Designing an antibody Fv against a DUF6922 protein

The target, a DUF6922 domain-containing protein from Bacteroidota: MEAAAEKSADNIATIFPKELFWDVNPSHLDVQEDKDLIIPRALYATTESTFTSDIMRLERLYKRTEIVKELKSTKERISNMVCTMVAKRYQIKHFSRY

The starting Fv: VH: QVQLQESGPGLVKPSETLSLTCTVSGFSIDDSAYHWVRQAPGKGLEWLGVIIFQGEIAYNTPFTSRLTISVDTSKNQFSLKLSSVTAADTAVYYCARFTHRDNDHWGQGTLVTVSS VL: EIVLTQSPDFQSVTPKEKVTITCRASQSEFMRFHWYQQKPDQSPKLLIKHVDTLVSGIPSRFSGSGSGTDFTLTINSLEAEDAATYYCQQMDPPLYTFGQGTKLEIK

Predicted starting complex, target first:
Amino acid sequence: MEAAAEKSADNIATIFPKELFWDVNPSHLDVQEDKDLIIPRALYATTESTFTSDIMRLERLYKRTEIVKELKSTKERISNMVCTMVAKRYQIKHFSRY
Amino acid sequence: QVQLQESGPGLVKPSETLSLTCTVSGFSIDDSAYHWVRQAPGKGLEWLGVIIFQGEIAYNTPFTSRLTISVDTSKNQFSLKLSSVTAADTAVYYCARFTHRDNDHWGQGTLVTVSS
Amino acid sequence: EIVLTQSPDFQSVTPKEKVTITCRASQSEFMRFHWYQQKPDQSPKLLIKHVDTLVSGIPSRFSGSGSGTDFTLTINSLEAEDAATYYCQQMDPPLYTFGQGTKLEIK
């Protein structure tokens, strides 16, 4: 039970709006094992006005390199506007979802 | 072993309510989203609606006035009720579990005939 | 609401030929399409998820491609067992939509 106690600090269901996880129970998600889902979902409904708040919430959990990696490879619905704002924030080459 | 199984009457009279239950084994029903899909004879697949792990529900637009989806977590079951049925509601009804990572799980389907 | 339009509705094909089925979404800029196969009297079976990811156990002759609103399922060397109806499916959370289906028959 020692490992379970060490990992109890992060509950995705309390950190992010539950509406972003329509096909999986977010209380069952693990920050590290499920980052390929969590990172794109965190920005799924992001607008220009919510971007700073939404990306900062994500940055509390993940490094910039992890965020960029997952956004570049995701099959999730991420707008080109979000990709542009991430590229500007991190001063990296423009990318878009494919 | 994961299994979804539809159950309910195979014959329903016009104007009455079609009622089906899906029993889920191998997963707790609060783990993901559970769906109803139907297929009229010789026709394509038609998505009806979904119940999400905490009882949040969405319906396909044409069905919002007639369709109710519900869950009984103590029995690990979810259910469909479709009111005021007509012959157009004759179909094979499937329950299904769709997730981000896993393959889909579908029930075998059950034919419900709407006839006098 | 997303409408998915498949083409063709029906196709009769010779074994070993290449078959292409298309699906056009009325709206969507993301690659979130799935492809299903359904044989008579069977439940649908997921073939390809997320546009181009082949599901484990599905033969490599099946492939998917597309972007934006235009998506394609390809069967590179058709086999007799591939006679079935094929559906595209897209999600606009929390809503799901299926295409009308494409029936393949083998000559």

The site on the target includes a loop from F21 to N25, an acidic patch of E33, D34 and D36 beside L37, and a charged loop of K75, E76 and R77. H28, R41, Y44 and Y98 complete it.

Binder residues always carry VH or VL, and unprefixed residues belong to the target. Numbering runs sequentially along each chain and follows no antibody scheme. All structures and binding effects here are computed, and none has been measured. Each mutant is built from and compared with the reference, the best design so far.

1. Q: VH D30 hydrogen-bonds to N25 through its backbone, VH F53 rests against N25 and P26, and VL P94 has no lasting contact. What do VH D30T, VH F53T and VL P94K do together? A: They are predicted to be beneficial, and this mutant becomes the reference. VH T53 lies against W22 and V24 and hydrogen-bonds to their backbone, while VH T30 and VL K94 make no stable contact. A small polar residue may suit this loop's exposed backbone, though its effect is not isolated.

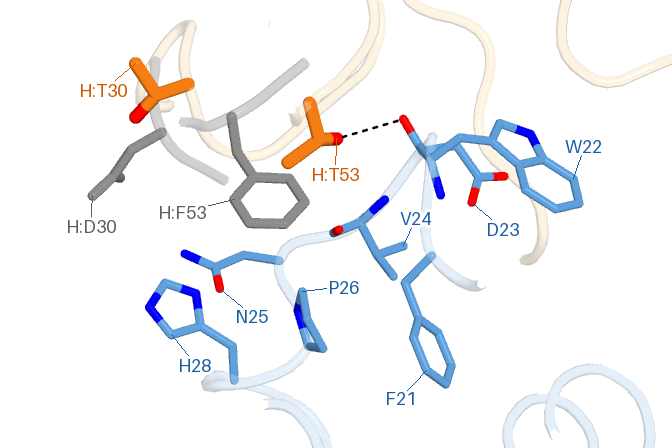
VH F53T and VH D30T beside target residues F21 to P26, with old side chains gray, new ones orange and the target's residues blue. Only one of the repeated predictions is pictured each time, with dashes for its possible hydrogen bonds; the text counts only contacts that most of the models share.

2. Q: VH S32 grazes D23, VH R101 forms salt bridges with D34 and D36, and VL F30 leans on R77. What follows from VH S32R, VH R101Q and VL F30Y? A: The set is predicted to be strongly deleterious. The Fv cannot be placed reliably, so its new contacts are unknown. Losing a positive charge at the acidic patch is one plausible cause.

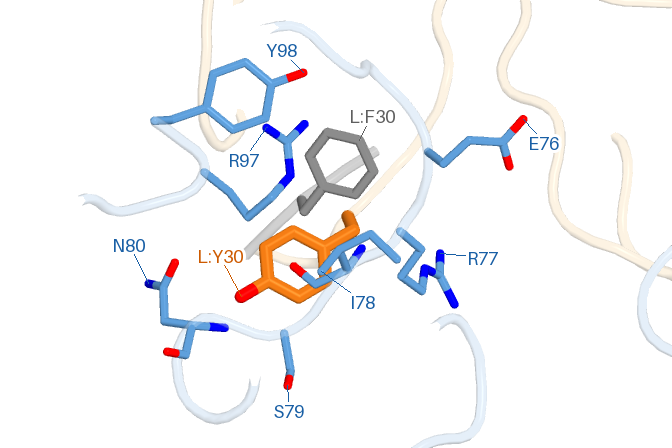
VL F30Y near R77, R97 and Y98, overlaid on the reference pose.

3. Q: VL F30 touches R77, VL D92 pairs with its charge, and VL P93 sits against W22 and Y44. How do VL F30G, VL D92L and VL P93N fare? A: A strongly deleterious effect is predicted, with no dependable model of the complex. Removing a ring, a charge and a rigid proline at once probably strips VL of much of its grip.

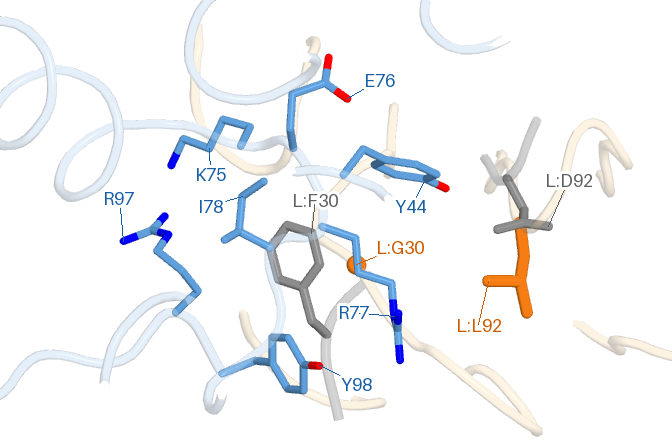
VL F30G and VL D92L, with Y44, R77 and Y98.

4. Q: VH A33 contacts D23, VH T53 bonds to the backbone of W22 and V24, and VH H100 lies on L37. What about VH A33H, VH T53M and VH H100R? A: This mutant is predicted to be strongly deleterious, and its placement is uncertain. Methionine lacks threonine's hydroxyl and histidine may crowd D23, but the three effects cannot be separated here.

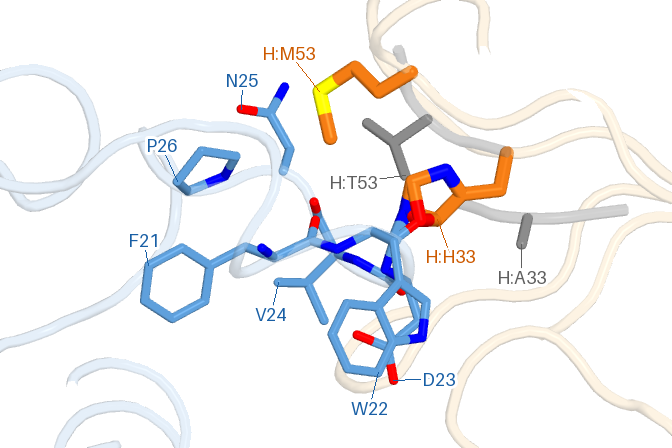
VH T53M and VH A33H along target residues F21 to P26.

5. Q: VH I52 touches W22. What does VH I52F do alone? A: It is predicted to be beneficial and joins the reference. VH F52 meets the same tryptophan, and the broader aromatic side chain probably fits the indole better.

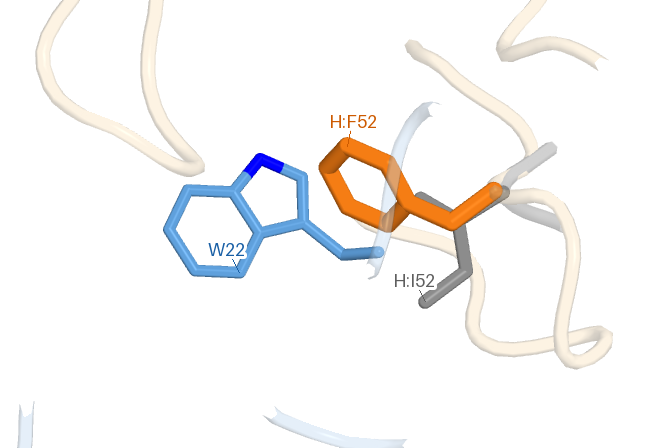
VH I52F beside W22.

6. Q: VH F52 contacts W22, VH R101 bridges D34 and D36, and VL F30 meets R77. What happens with VH F52P, VH R101T and VL F30E? A: The combination is predicted to be deleterious. VH P52 still touches W22, but VH T101 has no steady partner and VL E30 lies against S79. The lost salt bridges and aromatic surfaces may all contribute.

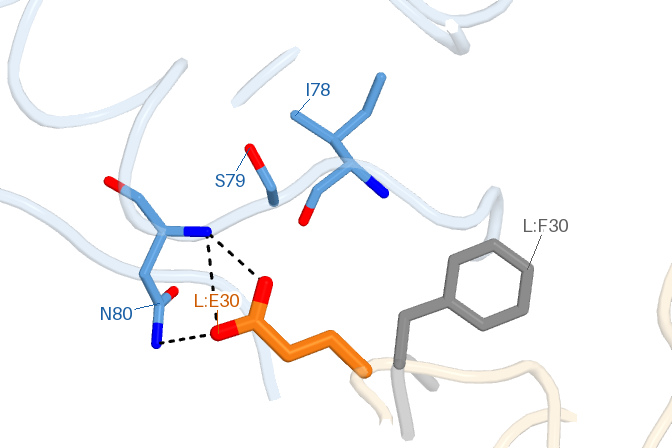
VL F30E near I78, S79 and N80, with the reference binder overlaid on the mutant's pose.

7. Q: VL V51 has no persistent contact with the target. Does VL V51A matter? A: It is predicted to be neutral and is not kept. VL A51 also stays clear of the target, which likely explains the result, although VL F30 picks up a contact with Y98.

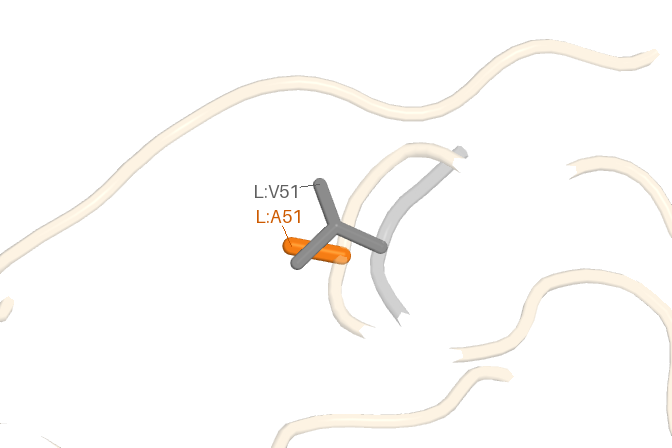
VL V51A, with no target residue near enough to draw.

8. Q: VH A33 adjoins D23, VH R101 pairs with D34 and D36, and VL P93 touches W22 and Y44, its backbone bonding to W22. What comes of VH A33L, VH R101Y and VL P93L? A: Together they are predicted to be strongly deleterious, and no trustworthy arrangement emerges. Tyrosine cannot replace arginine's charge, and either leucine may fit poorly against the W22 loop.

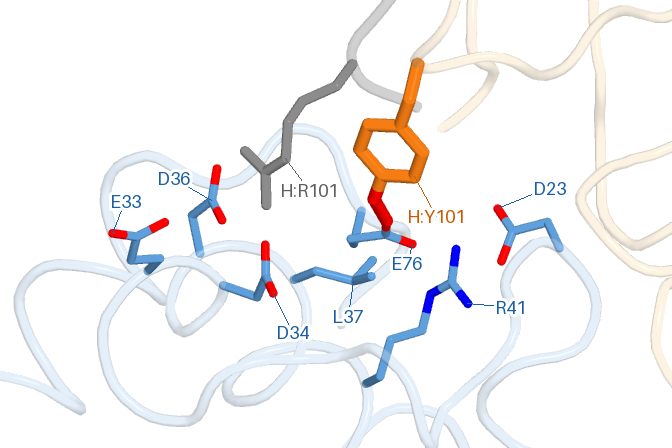
VH R101Y, with D34, D36 and L37.

9. Q: VH S32 only brushes D23. What does VH S32Y change? A: The predicted effect is neutral, so the reference stands. VH Y32 reaches V24 and VH D31 gains hydrogen bonds to N25 and H28, while the bonds from VH T53 to V24 and VH H100 to E76 disappear. Gains and losses may cancel.

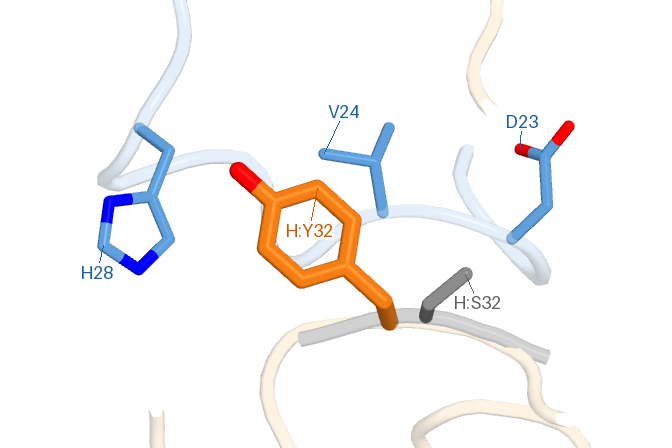
VH S32Y near D23, V24 and H28.

10. Q: VL R32 forms salt bridges with D23 and E76 but sits near the like-charged R41, and VL D92 pairs with R77. How do VL R32M and VL D92W compare? A: The pair is predicted to be neutral and is not carried forward. VL M32 lies along K75, VL W92 rests on R77, and VL F30 adds R97 and Y98, while VH H100 loses its bond to E76. New packing and less repulsion may offset the missing salt bridges.

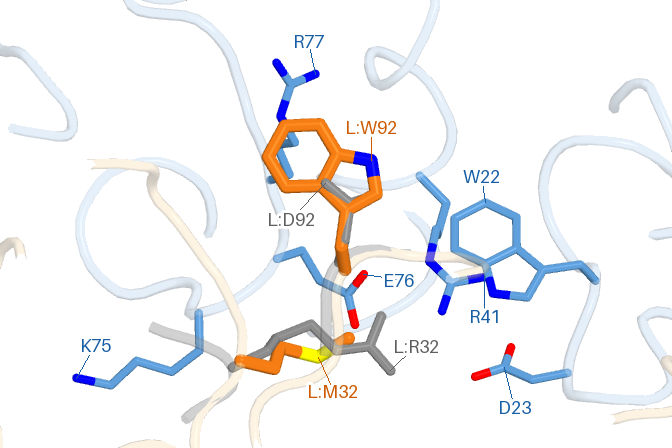
VL R32M and VL D92W among D23, R41, K75, E76 and R77.

11. Q: VH R101 engages D34 and D36, and VL F30 lies against R77. What is the effect of VH R101E with VL F30W? A: It is predicted to be deleterious. VL W30 keeps the R77 contact, whereas VH E101 puts a negative charge beside D36. The charge reversal is the likelier cause.

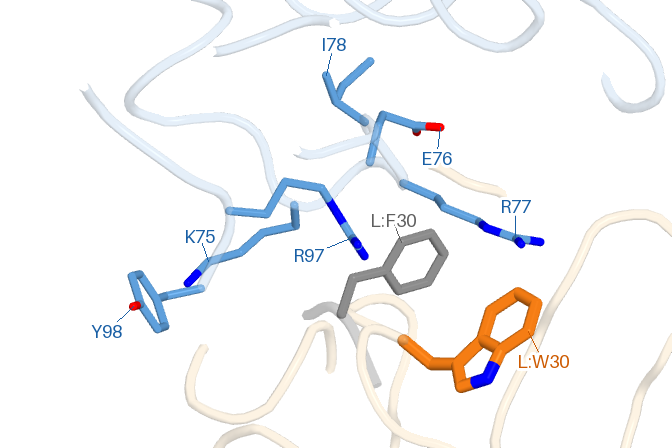
VL F30W near R77, R97 and Y98.

12. Q: VL F30 contacts R77, and VL P93 fits against W22 and Y44 with a backbone bond to W22. Where do VL F30Y and VL P93G lead? A: The prediction is a deleterious change. VL Y30 spans R77, R97 and Y98, but VL G93 only skims the target, and the bonds from VH H100 to E76 and VL D52 to K75 are lost. Giving up proline's surface and stiffness may outweigh the added contacts.

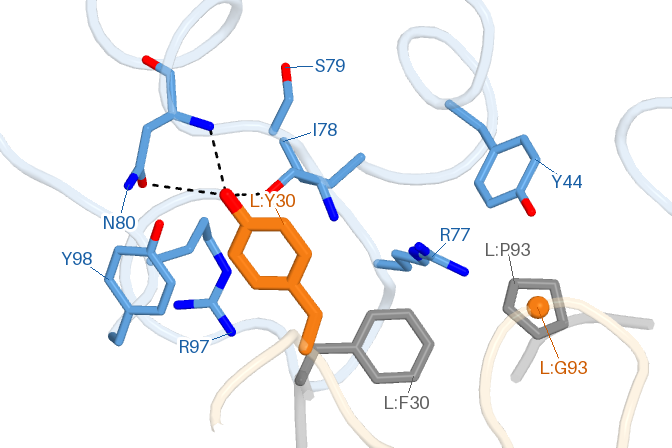
VL F30Y and VL P93G, with Y44, R77, R97 and Y98.

13. Q: VH D31 hydrogen-bonds to N25, VL D92 pairs with R77, and VL P93 meets W22 and Y44. What do VH D31A, VL D92L and VL P93D bring? A: They are predicted to be strongly deleterious, leaving the complex too uncertain to read. Since mutant 10 tolerates losing VL D92, suspicion falls more on placing a charge against W22 and Y44, though the leucine and the alanine may also matter.

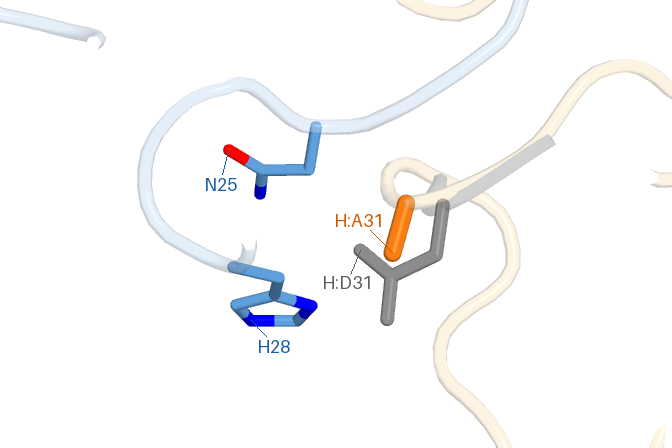
VH D31A beside N25 and H28.

14. Q: VH D31 touches and hydrogen-bonds to N25, and VH A33 abuts D23. What results from VH D31N and VH A33S? A: This mutant is predicted to be deleterious. Both new residues keep those contacts, while VH T53 loses a bond to the F21 backbone and VL F30 gains Y98. The contacts do not clearly explain the result.

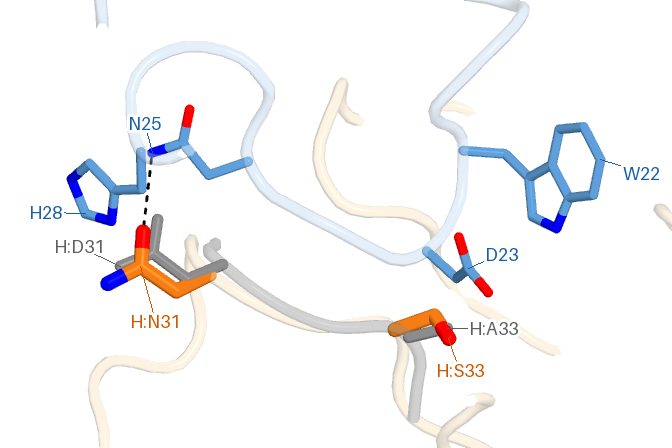
VH D31N and VH A33S near W22, D23, N25 and H28.

15. Q: VH H100 touches L37 and hydrogen-bonds to E76, and VL M31 rests on K75. How do VH H100R and VL M31G fare? A: They are predicted to be beneficial, and both enter the reference. VH R100 keeps L37 and adds salt bridges with D34 and D36, while VH R101 gains a bond to the E33 backbone. VL G31 hardly reaches K75, and VL D52 loses its salt bridge there. Extra positive charge at the acidic patch is the likely reason, although it is not isolated. Mutant 4 also carries VH H100R, so its result probably reflects its other substitutions.

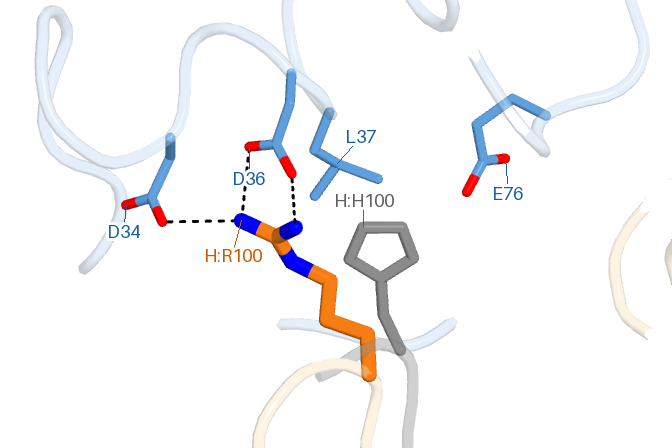
VH H100R with D34, D36, L37 and E76.

The best design overall is mutant 15: VH: QVQLQESGPGLVKPSETLSLTCTVSGFSITDSAYHWVRQAPGKGLEWLGVIFTQGEIAYNTPFTSRLTISVDTSKNQFSLKLSSVTAADTAVYYCARFTRRDNDHWGQGTLVTVSS VL: EIVLTQSPDFQSVTPKEKVTITCRASQSEFGRFHWYQQKPDQSPKLLIKHVDTLVSGIPSRFSGSGSGTDFTLTINSLEAEDAATYYCQQMDPKLYTFGQGTKLEIK

It carries VH D30T, VH I52F, VH F53T, VH H100R, VL M31G and VL P94K. Together these are predicted to be strongly beneficial relative to the start, with moderate confidence in the modelled interface.

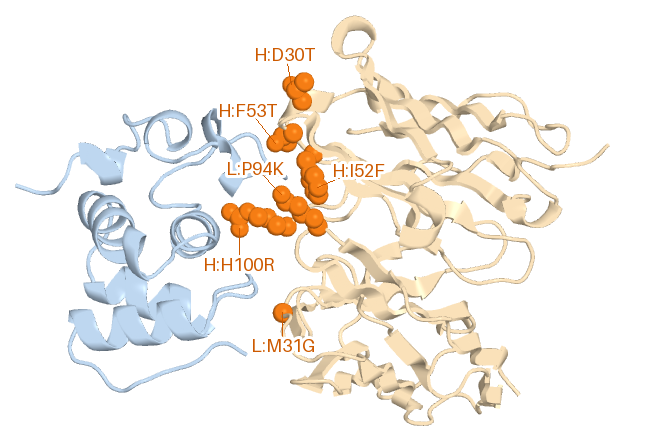
The whole final complex, with the target pale blue, the binder pale orange and side chains that differ from the start as orange spheres.

At the target's W22 loop, the predictions favor an aromatic ring at VH 52, the only gain traced to a single substitution, and a small hydrogen-bonding residue like threonine at VH 53. At the acidic patch they favor arginines at both VH 100 and VH 101. They also favor keeping VL P93 against W22 and Y44, the small VH A33 beside D23, and VH D31 beside N25. The K75 to R77 loop appears more permissive, accepting either salt bridges or nonpolar packing from VL 32 and VL 92 changed as a pair.

The predictions argue against negative or uncharged residues at VH 101, larger side chains at VH 33, and replacing VL P93 or VL F30. Each of these warnings rests on combined substitutions, and the one for VL F30 is especially tentative, since that residue never changes without VH R101 or VL P93 changing too.